At the centre of this binding site is a phenylalanine in a loop, with an arginine close on either side: a greasy aromatic ring framed by positive charge. The loop belongs to a YopX protein domain-containing protein from Campylobacter, and the sequence shown may be just one domain of it. The binder is a nanobody, a single antibody domain that reaches its target mostly through three loops, CDR1, CDR2 and CDR3.

Target sequence: MKLKDFDFRIADKEKARDYIYHFDPKKFMEKMLIDTSLYETLELELWSGVCDKRGFRIYEGDIIECEAKITGLYKKVRGSVIFKDRCFYVLVNKDIYKLNTLLNIKLLGNIHEKKELLKD
Starting binder sequence: QVQLVETGGGLVQAGGSLRLSCATSGFTYSIYLMGWYRQAPGKERELVASIDSGGFRNYADSVKGRFTISRDNAKNTISLEMNSLKPDDTAVYYCNIGSYSSPEEENWGQGTQVTVSS

The predicted pose of the binder on its target:
């Protein structure tokens, strides 16, 4: 795997704005040099390999709206993106759906900044 | 308060080239995603190209290899270089910005008309 074909982002729990940093080796190294406490607060969130309809990359911890096939019909659902058992899923309440089977994905936010979006 | 101003549209012969520009201002958040969309008469607005803050580019299949998106973070501008234009590229072109903090926020300019004659 070439480095350009691998992606993840860094979640920084200590910042209220610009909470998510997309991986860039130069920007990441600059950040670590400025604030050495980042090692203890940063979380790695994998890119799922999927983009929403606007081109937002969908990462672990994102909150999305999409269409899932439930009892033979596509229904609009909302959930958080998780990585489990080597696959990406959307967690909708207690149910999980494989991310690559979903249609019309729309990024709404992420669990670090807009967790309230999951309380329908 | 957010302003998006598209320029560079016009009439061009098939096989020709155009360069679109978009000036952005009036936002208080970090812009992650910038993109170009187009809307032909009677069709829905569709993504043409996008570029994120890390420089990763996405293109619609119909324009891949012909169009190039670029951004200037210092000036908060994006450009779309369009080569080998086809009549099917005729549309109003819009730029757009997005943030992971408020990805649902939709801000559209007036657009710029691109007309490609055969």
């Amino acid at each position: 795997m070439k480095l350009k074909d691998f992606d993840f982002r860094i979640a920084d729990k200590e910042k209220a704005r610009d909470y998510i940093y997309h991986f860039d080796p130069k920007k990441f190294m600059e950040k670590m040099l400025i604030d050495t406490s980042l090692y203890e607060t940063l979380e790695l969130e994998l890119w799922s390999g999927v983009c929403d309809k606007r081109g937002f990359r969908i990462y672990e911890g994102d909150i999305i709206e999409c269409e899932a096939k439930i009892t033979g019909l596509y229904k609009k659902v909302r959930g958080s993106v998780i990585f489990k058992d080597r696959c990406f899923y959307v967690l909708v309440n207690k149910d999980i759906y494989k991310l690559n089977t979903l249609l019309n994905i729309k990024l709404l936010g992420n669990i670090h900044e807009k967790k309230e979006l999951l309380k329908d | 308060q957010v302003q998006l101003v598209e320029t560079g549209g016009g009439l061009v012969q098939a096989g020709g080239s155009l360069r679109l520009s978009c000036a952005t201002s009036g936002f208080t958040y970090s812009i992650y995603l910038m993109g170009w969309y187009r809307q032909a008469p009677g069709k829905e607005r569709e993504l043409v190209a996008s570029i994120d803050s890390g420089g990763f580019r996405n293109y619609a299949d119909s324009v891949k290899g012909r169009f190039t998106i670029s951004r200037d973070n210092a000036k908060n501008t994006i450009s779309l270089e369009m080569n080998s234009l086809k009549p099917d590229d005729t549309a109003v072109y819009y730029c757009n910005i997005g943030s992971y903090s408020s990805p649902e926020e939709e801000n559209w300019g007036q657009g710029t008309q691109v007309t490609v004659s055969s």

Residues are numbered sequentially along each chain as shown, not by an antibody scheme. Both the structures and the binding effects below were computed, not measured; they are plausible, but remain predictions.

The phenylalanine is target F56, and its neighbours are target R54, G55 and R57. Around them lie a strand with I20, Y21 and H22, another strand running from K106 to N110, and a loop with E113 and K114. Each step below tested a change on the working design, the best version found up to that point.

## Step 1: G54P

With G54P in place, the binder was predicted to match the working design, which therefore stayed as it was. Binder residue 54 sits in CDR2. The glycine had no steady contact with the target, and neither did the proline that replaced it. Elsewhere, framework residue L47 lost its packing against target R54 in the model. A position that does not touch the target can plausibly accept a stiffer residue at little cost, which would fit the even result.

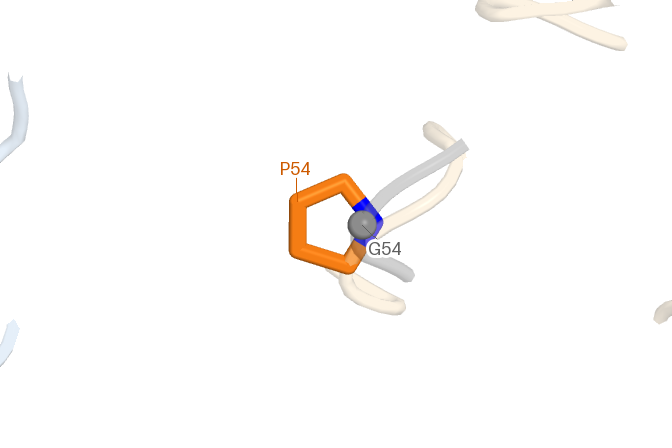
Close-up of G54P, with the old side chain in gray and the new one in orange; no target residue is close enough to be drawn. The close-ups each come from a single predicted structure, whose polar contacts are dashed; the text counts only contacts that most of the models share.

## Step 2: L33D

L33D was predicted to leave the binder's hold on the target looser than in the working design, so leucine was kept. L33 lies in CDR1, where its nonpolar side chain packed against target R54, G55 and F56. With aspartate, the model gave no trustworthy placement for the residue, so no new contacts can be read. The likely problem is polarity: a charged side chain is a poor partner for the ring of F56, even with an arginine nearby.

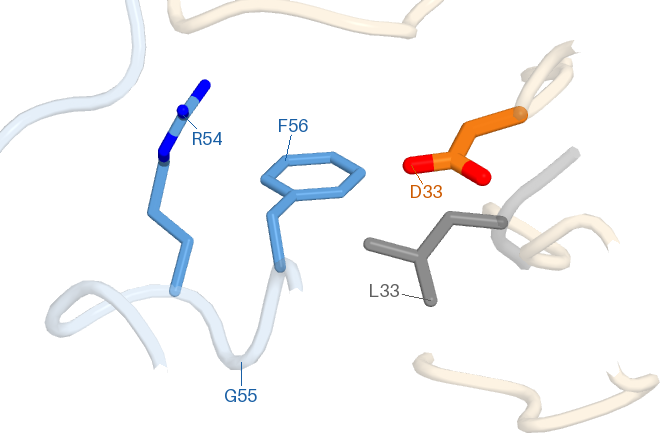
Close-up of L33D, with target residues R54, G55 and F56.

## Step 3: E104P

E104P was predicted to be unfavorable for binding, and the substitution was not carried forward. E104 sits in CDR3, and in the working design it packed against target L108, presumably through the carbon-rich part of its side chain. The proline variant could not be placed with confidence. Proline is smaller than glutamate, so it may simply have covered less of L108.

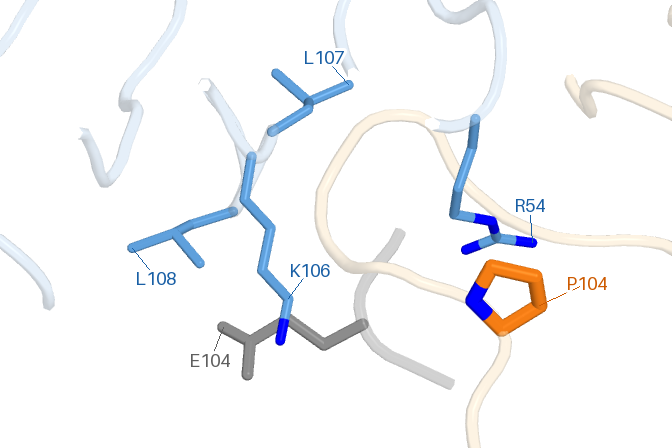
Close-up of E104P, laid onto the earlier design's pose, with target residues R54, K106, L107 and L108.

## Step 4: S99G

Consider S99G, a CDR3 substitution that was predicted to worsen binding; serine stayed in the working design. S99 made only a glancing contact with target F56, and the glycine variant had no reliable pose to compare it with. So slight a contact does not explain much. One possibility is that the small polar group of serine was useful in this part of the loop, since glycine has no side chain to replace it.

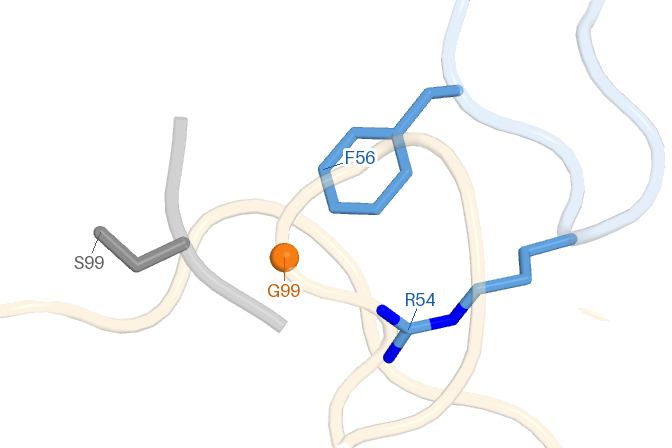
Close-up of S99G, laid onto the earlier design's pose, with target residues R54 and F56.

## Step 5: E104F

E104F was predicted to weaken binding to the target, and the working design again kept its glutamate. This substitution returned to the CDR3 residue that packed on target L108. Phenylalanine is large and nonpolar, so a leucine might seem a natural partner for it, yet the model could not settle on a pose. Together with E104P, this suggests that neither less bulk nor more grease was what the position needed. Both variants removed a negative charge from a site rich in arginine and lysine, and that loss may have mattered.

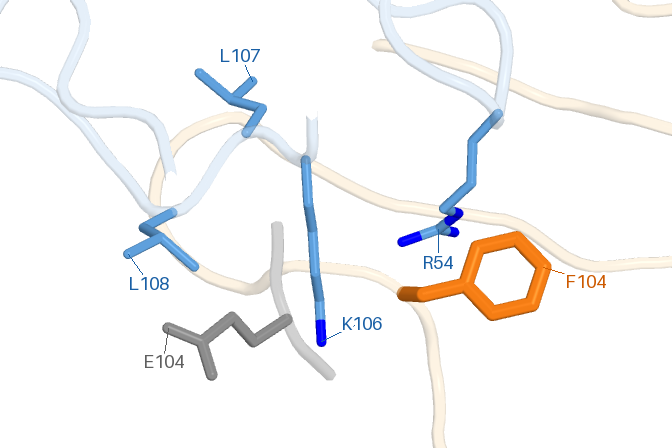
Close-up of E104F, laid onto the earlier design's pose, with target residues R54, K106, L107 and L108.

## Step 6: D52S + Y100T + S101T

With D52S + Y100T + S101T in place, the binder was predicted to underperform the working design, and all three substitutions were dropped. D52, in CDR2, only brushed target R57. The two CDR3 residues did more. Y100 packed against target H22, F56, Y59 and L107, and its side chain hydrogen-bonded to the backbone of R57, while the backbone of S101 hydrogen-bonded to target K114. None of the replacements could be placed confidently. Threonine has no aromatic ring, so losing the broad surface of Y100 is a reasonable suspect, but the three changes came together and the blame cannot be divided.

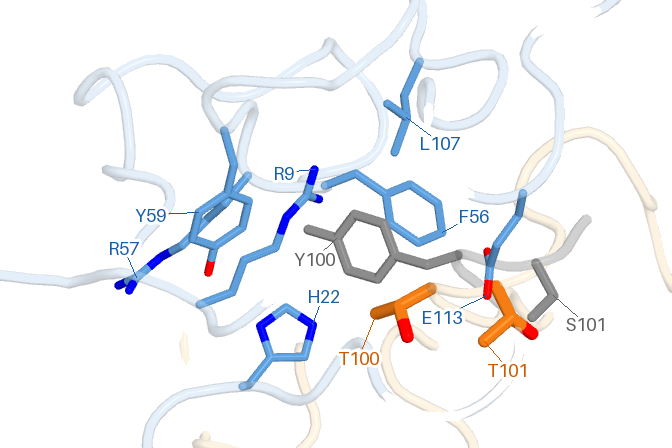
Close-up of Y100T and S101T, with target residues R9, H22, F56, R57, Y59, L107 and E113.

## Step 7: F56V + N96R + G98P

F56V + N96R + G98P was predicted to leave the binder's hold on the target looser than before, so the working design did not change. Binder F56, in CDR2, packed on target R57. In CDR3, N96 hydrogen-bonded to target R54, and G98 lightly touched target R54 and F56. The modelled positions of the new residues were too uncertain to interpret. One plausible cost was N96R, which would set a positive charge near the like charge of target R54, though the trial cannot separate it from the other two.

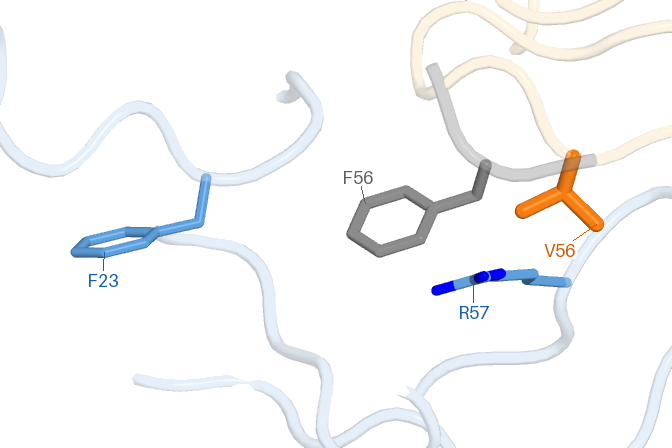
Close-up of F56V, with target residues F23 and R57.

## Step 8: P103R

P103R was predicted to be unfavorable for binding, and proline was retained. P103 is a CDR3 residue at the heart of the interface: it packed against target F56, L107, L108 and G109, and its backbone hydrogen-bonded to target R54. No dependable pose emerged for the arginine. A long, charged side chain probably suits this largely nonpolar patch badly, the more so with the positive charge of R54 close by.

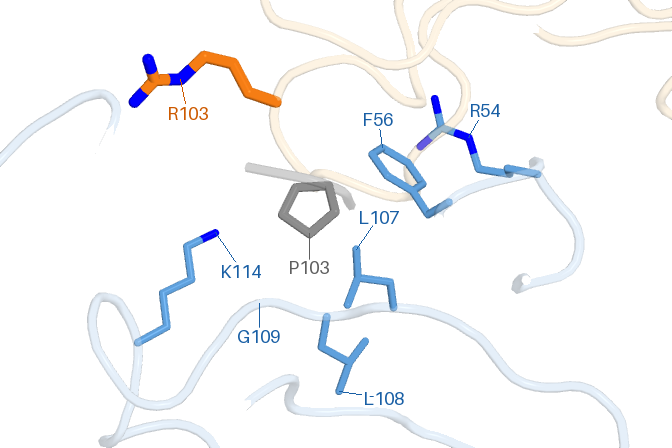
Close-up of P103R, laid onto the earlier design's pose, with target residues R54, F56, L107, L108, G109 and K114.

## Step 9: G54P + F56N + S102N

Consider G54P + F56N + S102N, which was predicted to improve binding and became the new working design. In CDR2, residue 54 still had no steady contact, and the packing of binder F56 on target R57 shrank to a light touch from N56. In CDR3, S102 had only grazed target K114, whereas N102 hydrogen-bonded to it. That new polar contact may have contributed to the gain. G54P had looked neutral on its own, but nothing here separates F56N from S102N.

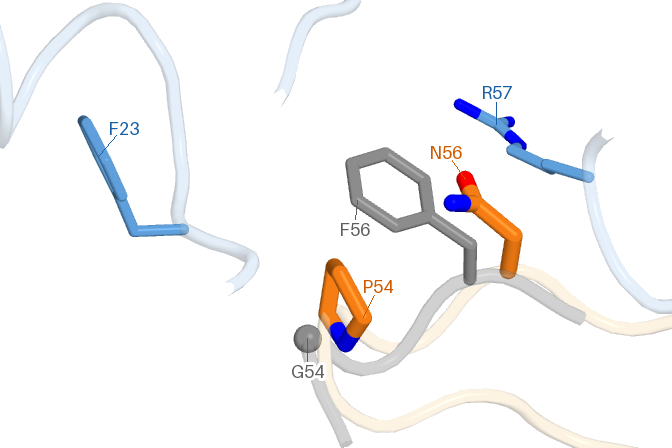
Close-up of F56N and G54P, with target residues F23 and R57.

## Step 10: P103I

P103I was predicted to weaken binding to the target, so P103 remained in the working design. Here the variant could be modelled. Isoleucine kept the backbone hydrogen bond to target R54 and the packing on L107, but lost the packing on target F56, L108 and G109. Other CDR3 contacts went too: N96 with target R54, Y100 with target Y59, and E104 with target L108. Isoleucine is nonpolar as well, so greasiness alone was apparently not enough; the compact shape of proline may fit this patch better.

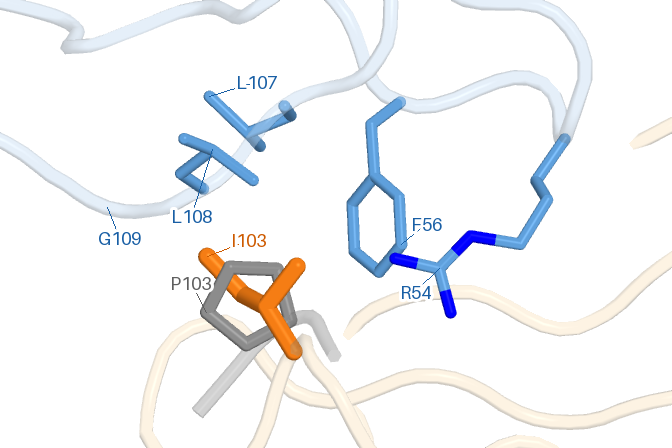
Close-up of P103I, with target residues R54, F56, L107, L108 and G109.

## Step 11: S99D

With S99D in place, the binder was predicted to outperform the working design, and aspartate was carried forward. Residue 99 itself changed little, since both serine and aspartate only skimmed target F56. The differences appeared elsewhere. Framework residue Y37 now packed on target R54 and hydrogen-bonded to its backbone, and Y100 gained a hydrogen bond to target R9. In exchange, Y100 lost its packing on H22 and its hydrogen bond to the backbone of R57, and the backbone of I97 lost its hydrogen bond to R54. These mixed changes do not settle the cause, though the new hold of Y37 on R54 may have helped.

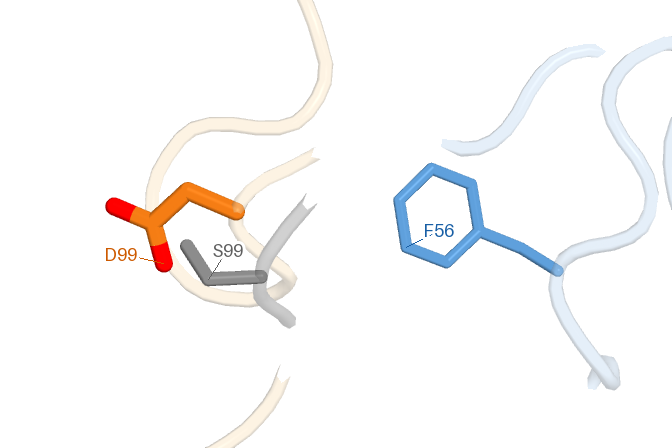
Close-up of S99D, with target residue F56.

## Step 12: L33V + P54V + N56D

L33V + P54V + N56D was predicted to leave the binder's hold on the target looser than in the working design, and none of it was kept. In CDR1, V33 still packed on target G55 and F56, as L33 had. In CDR2, V54 packed on target H22 just as P54 now did, while D56 formed a salt bridge with target R57, where N56 had only packed. Y37, however, lost both its packing on target R54 and its hydrogen bond to that residue's backbone. The added salt bridge evidently did not make up for the combined cost, which may include the smaller nonpolar surface of valine at 33.

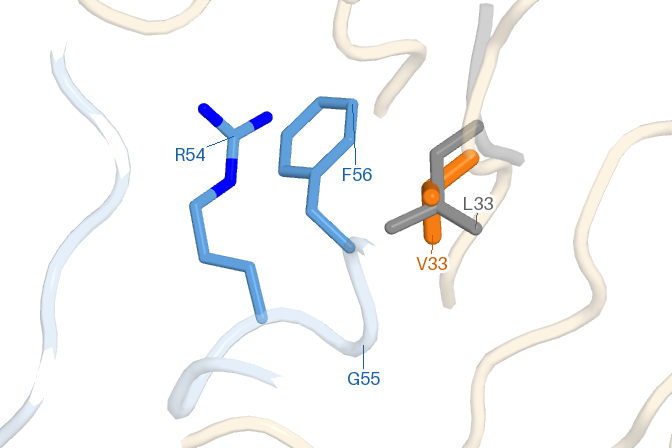
Close-up of L33V, with target residues R54, G55 and F56.

## Step 13: G98E

G98E was predicted to be highly unfavorable for binding, a large drop, and glycine stayed in the working design. G98, in CDR3, sat close to target R54 and F56 while making only light contact. The glutamate could not be placed with any confidence. Its charge is opposite to that of R54, which might have seemed promising, but a side chain this large was probably too much for the space that glycine occupied.

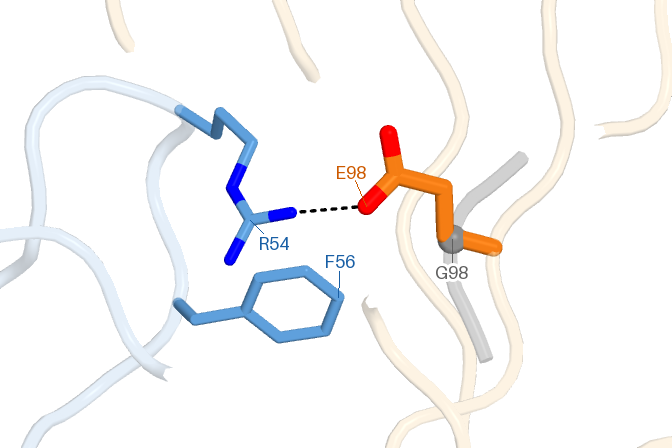
Close-up of G98E, with target residues R54 and F56.

## Step 14: D99N

Consider D99N, which was predicted to leave binding alone; the working design kept D99. Asparagine skimmed target F56 much as aspartate had. Around it, some contacts were traded. S50 gained a hydrogen bond to the backbone of target R54, and N102 now packed on K114. Y37 lost its hydrogen bond to the backbone of R54, N96 its hydrogen bond to R54, and S101 its backbone hydrogen bond to K114. Asparagine is polar and similar in size but carries no charge, so the negative charge at 99 was apparently not essential.

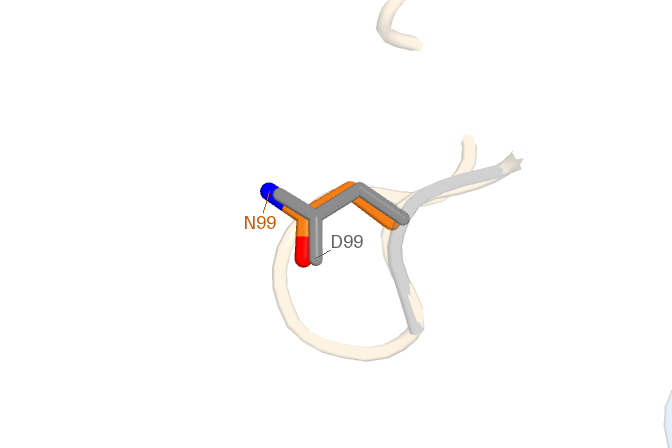
Close-up of D99N; no target residue is close enough to be drawn.

## Step 15: I31N

I31N was predicted to strengthen binding to the target, and it joined the working design. In CDR1, I31 had packed against target I20 and Y21. N31 gave up that packing, and its side chain hydrogen-bonded to the backbone of I20 instead. Y100 also shifted, regaining its hydrogen bond to the backbone of target R57 while losing its contacts with target R9 and D62. The likely advantage is polarity: asparagine can hydrogen-bond to an exposed stretch of backbone, and the side chain of isoleucine cannot.

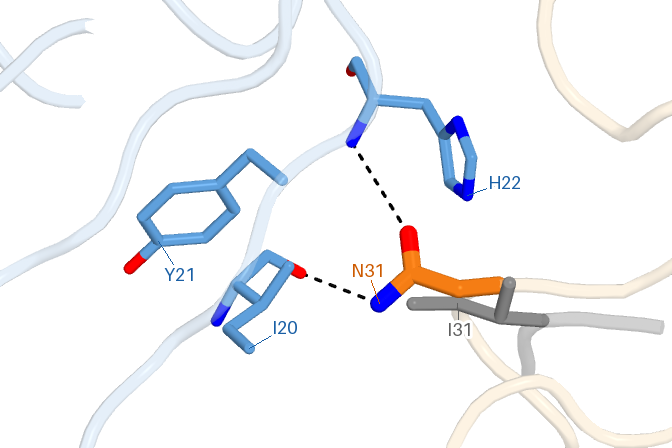
Close-up of I31N, with target residues I20, Y21 and H22.

## Step 16: N31S + N56R + Y100W

With N31S + N56R + Y100W in place, the binder was predicted to underperform the working design, which was left unchanged. S31 only grazed target I20 and H22, without the hydrogen bond that N31 had made. R56 gained a salt bridge with target D7 and a hydrogen bond to target Y59, but it also brought a like charge close to target R57. W100 packed on target H22, F56, R57 and Y59, yet it lost the packing on L107 and the hydrogen bond to the backbone of R57. The lost hydrogen bonds may have outweighed the added contacts, though the shares of the three substitutions remain unknown.

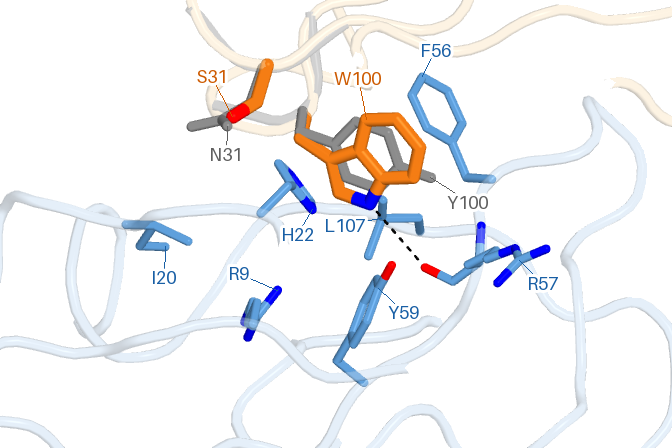
Close-up of Y100W and N31S, with target residues R9, I20, H22, F56, R57, Y59 and L107.

## Step 17: L33F + N102R + P103W

L33F + N102R + P103W was predicted to leave the binder's hold on the target much looser than in the working design, and all three were rejected. They replaced L33, which packed on target G55 and F56; N102, which hydrogen-bonded to target K114; and P103, with its broad packing and its backbone hydrogen bond to target R54. None of the new side chains had a pose worth reading. All are bulkier than those they replaced, so crowding is a fair guess, but no single one can be singled out.

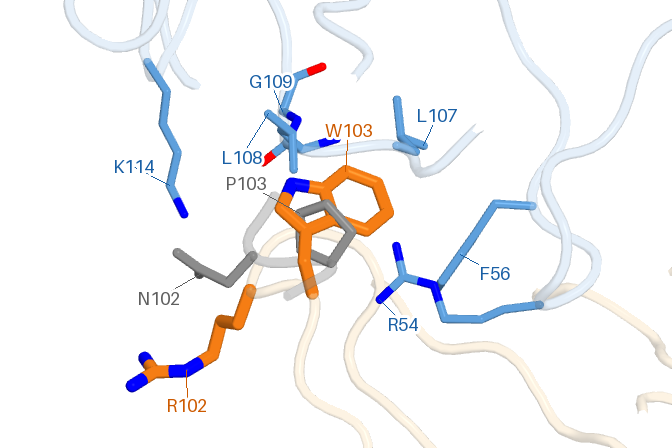
Close-up of P103W and N102R, with target residues R54, F56, L107, L108, G109 and K114.

## Step 18: D99A

D99A was predicted to be unfavorable for binding, and D99 was kept. Alanine skimmed target F56 as lightly as aspartate had, so the direct contact explains nothing. Elsewhere, Y37 lost its packing on target R54 and its hydrogen bond to that residue's backbone, and framework residue E44 lost a salt bridge with target K53; Y100 gained packing on R57. Since asparagine had been tolerated here and alanine was not, a polar side chain seems to be what this position needs.

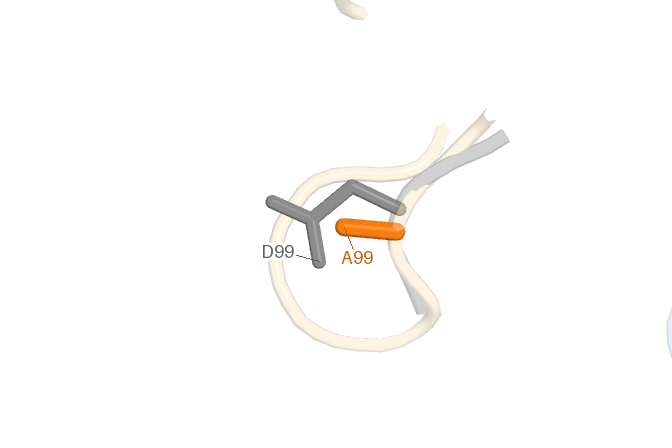
Close-up of D99A; no target residue is close enough to be drawn.

## Step 19: S101N

Consider S101N, which was predicted to worsen binding; serine stayed in place. In the working design, this CDR3 residue hydrogen-bonded to target E113. N101 merely brushed target E113 and K114, and the hydrogen bond was gone. Asparagine is polar too, so polarity alone was not sufficient; its larger size may have upset the fit.

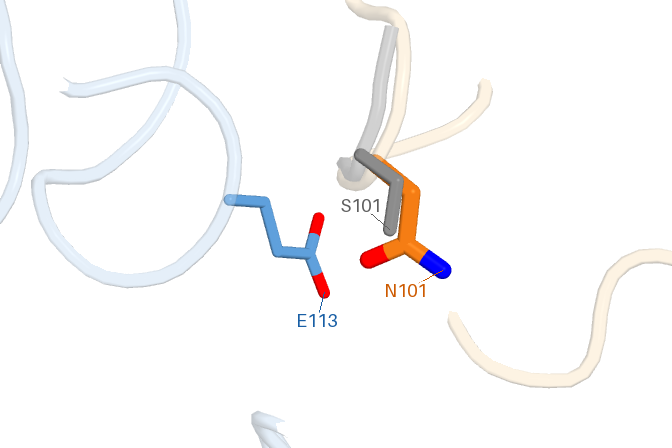
Close-up of S101N, with target residue E113.

## The final design

The best design overall was the one reached at I31N, which combined I31N, G54P, F56N, S99D and S102N. It was predicted to bind far better than the starting nanobody, though its modelled interface is only moderately certain.

Final binder sequence: QVQLVETGGGLVQAGGSLRLSCATSGFTYSNYLMGWYRQAPGKERELVASIDSPGNRNYADSVKGRFTISRDNAKNTISLEMNSLKPDDTAVYYCNIGDYSNPEEENWGQGTQVTVSS

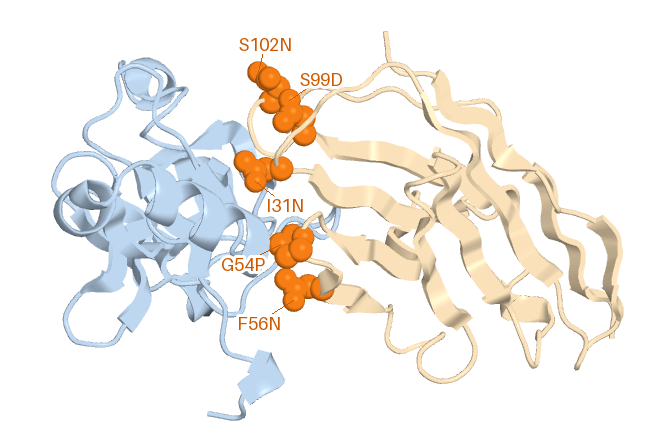
The whole final complex, with the target in pale blue, the binder in pale orange, and the side chains that differ from the start as orange spheres.

## What this target wants from a binder

The predictions favor a compact, nonpolar core over target F56 and the neighbouring strand. At 103, proline was preferred to arginine and isoleucine, and a trial containing tryptophan also did badly. At 33, leucine is the safest choice: aspartate was worse by itself, while valine and phenylalanine were tested only in company. Y100 adds an aromatic surface and a hydrogen bond to the backbone of R57, but its replacements were never tested alone.

Around that core, the predictions favor polar side chains of the right size. Asparagine at 31 suits the backbone of I20, and serine at 101 suits E113. Position 99 does best with aspartate or asparagine, and less well with serine, glycine or alanine. At 104, glutamate was preferred to both proline and phenylalanine. Asparagine at 102 offers K114 a hydrogen bond, but its share of the gain made with F56N and G54P is unresolved.

What to avoid is bulk at 98, where glutamate was predicted to be very costly and glycine remains the best choice, and charge set into the nonpolar core. Extra positive charge beside R54, R57 or K114 is also a doubtful bet, though at 56, 96 and 102 it was tried only alongside other changes. A new salt bridge is no guarantee either: both trials that gained one at position 56 were predicted to bind worse overall.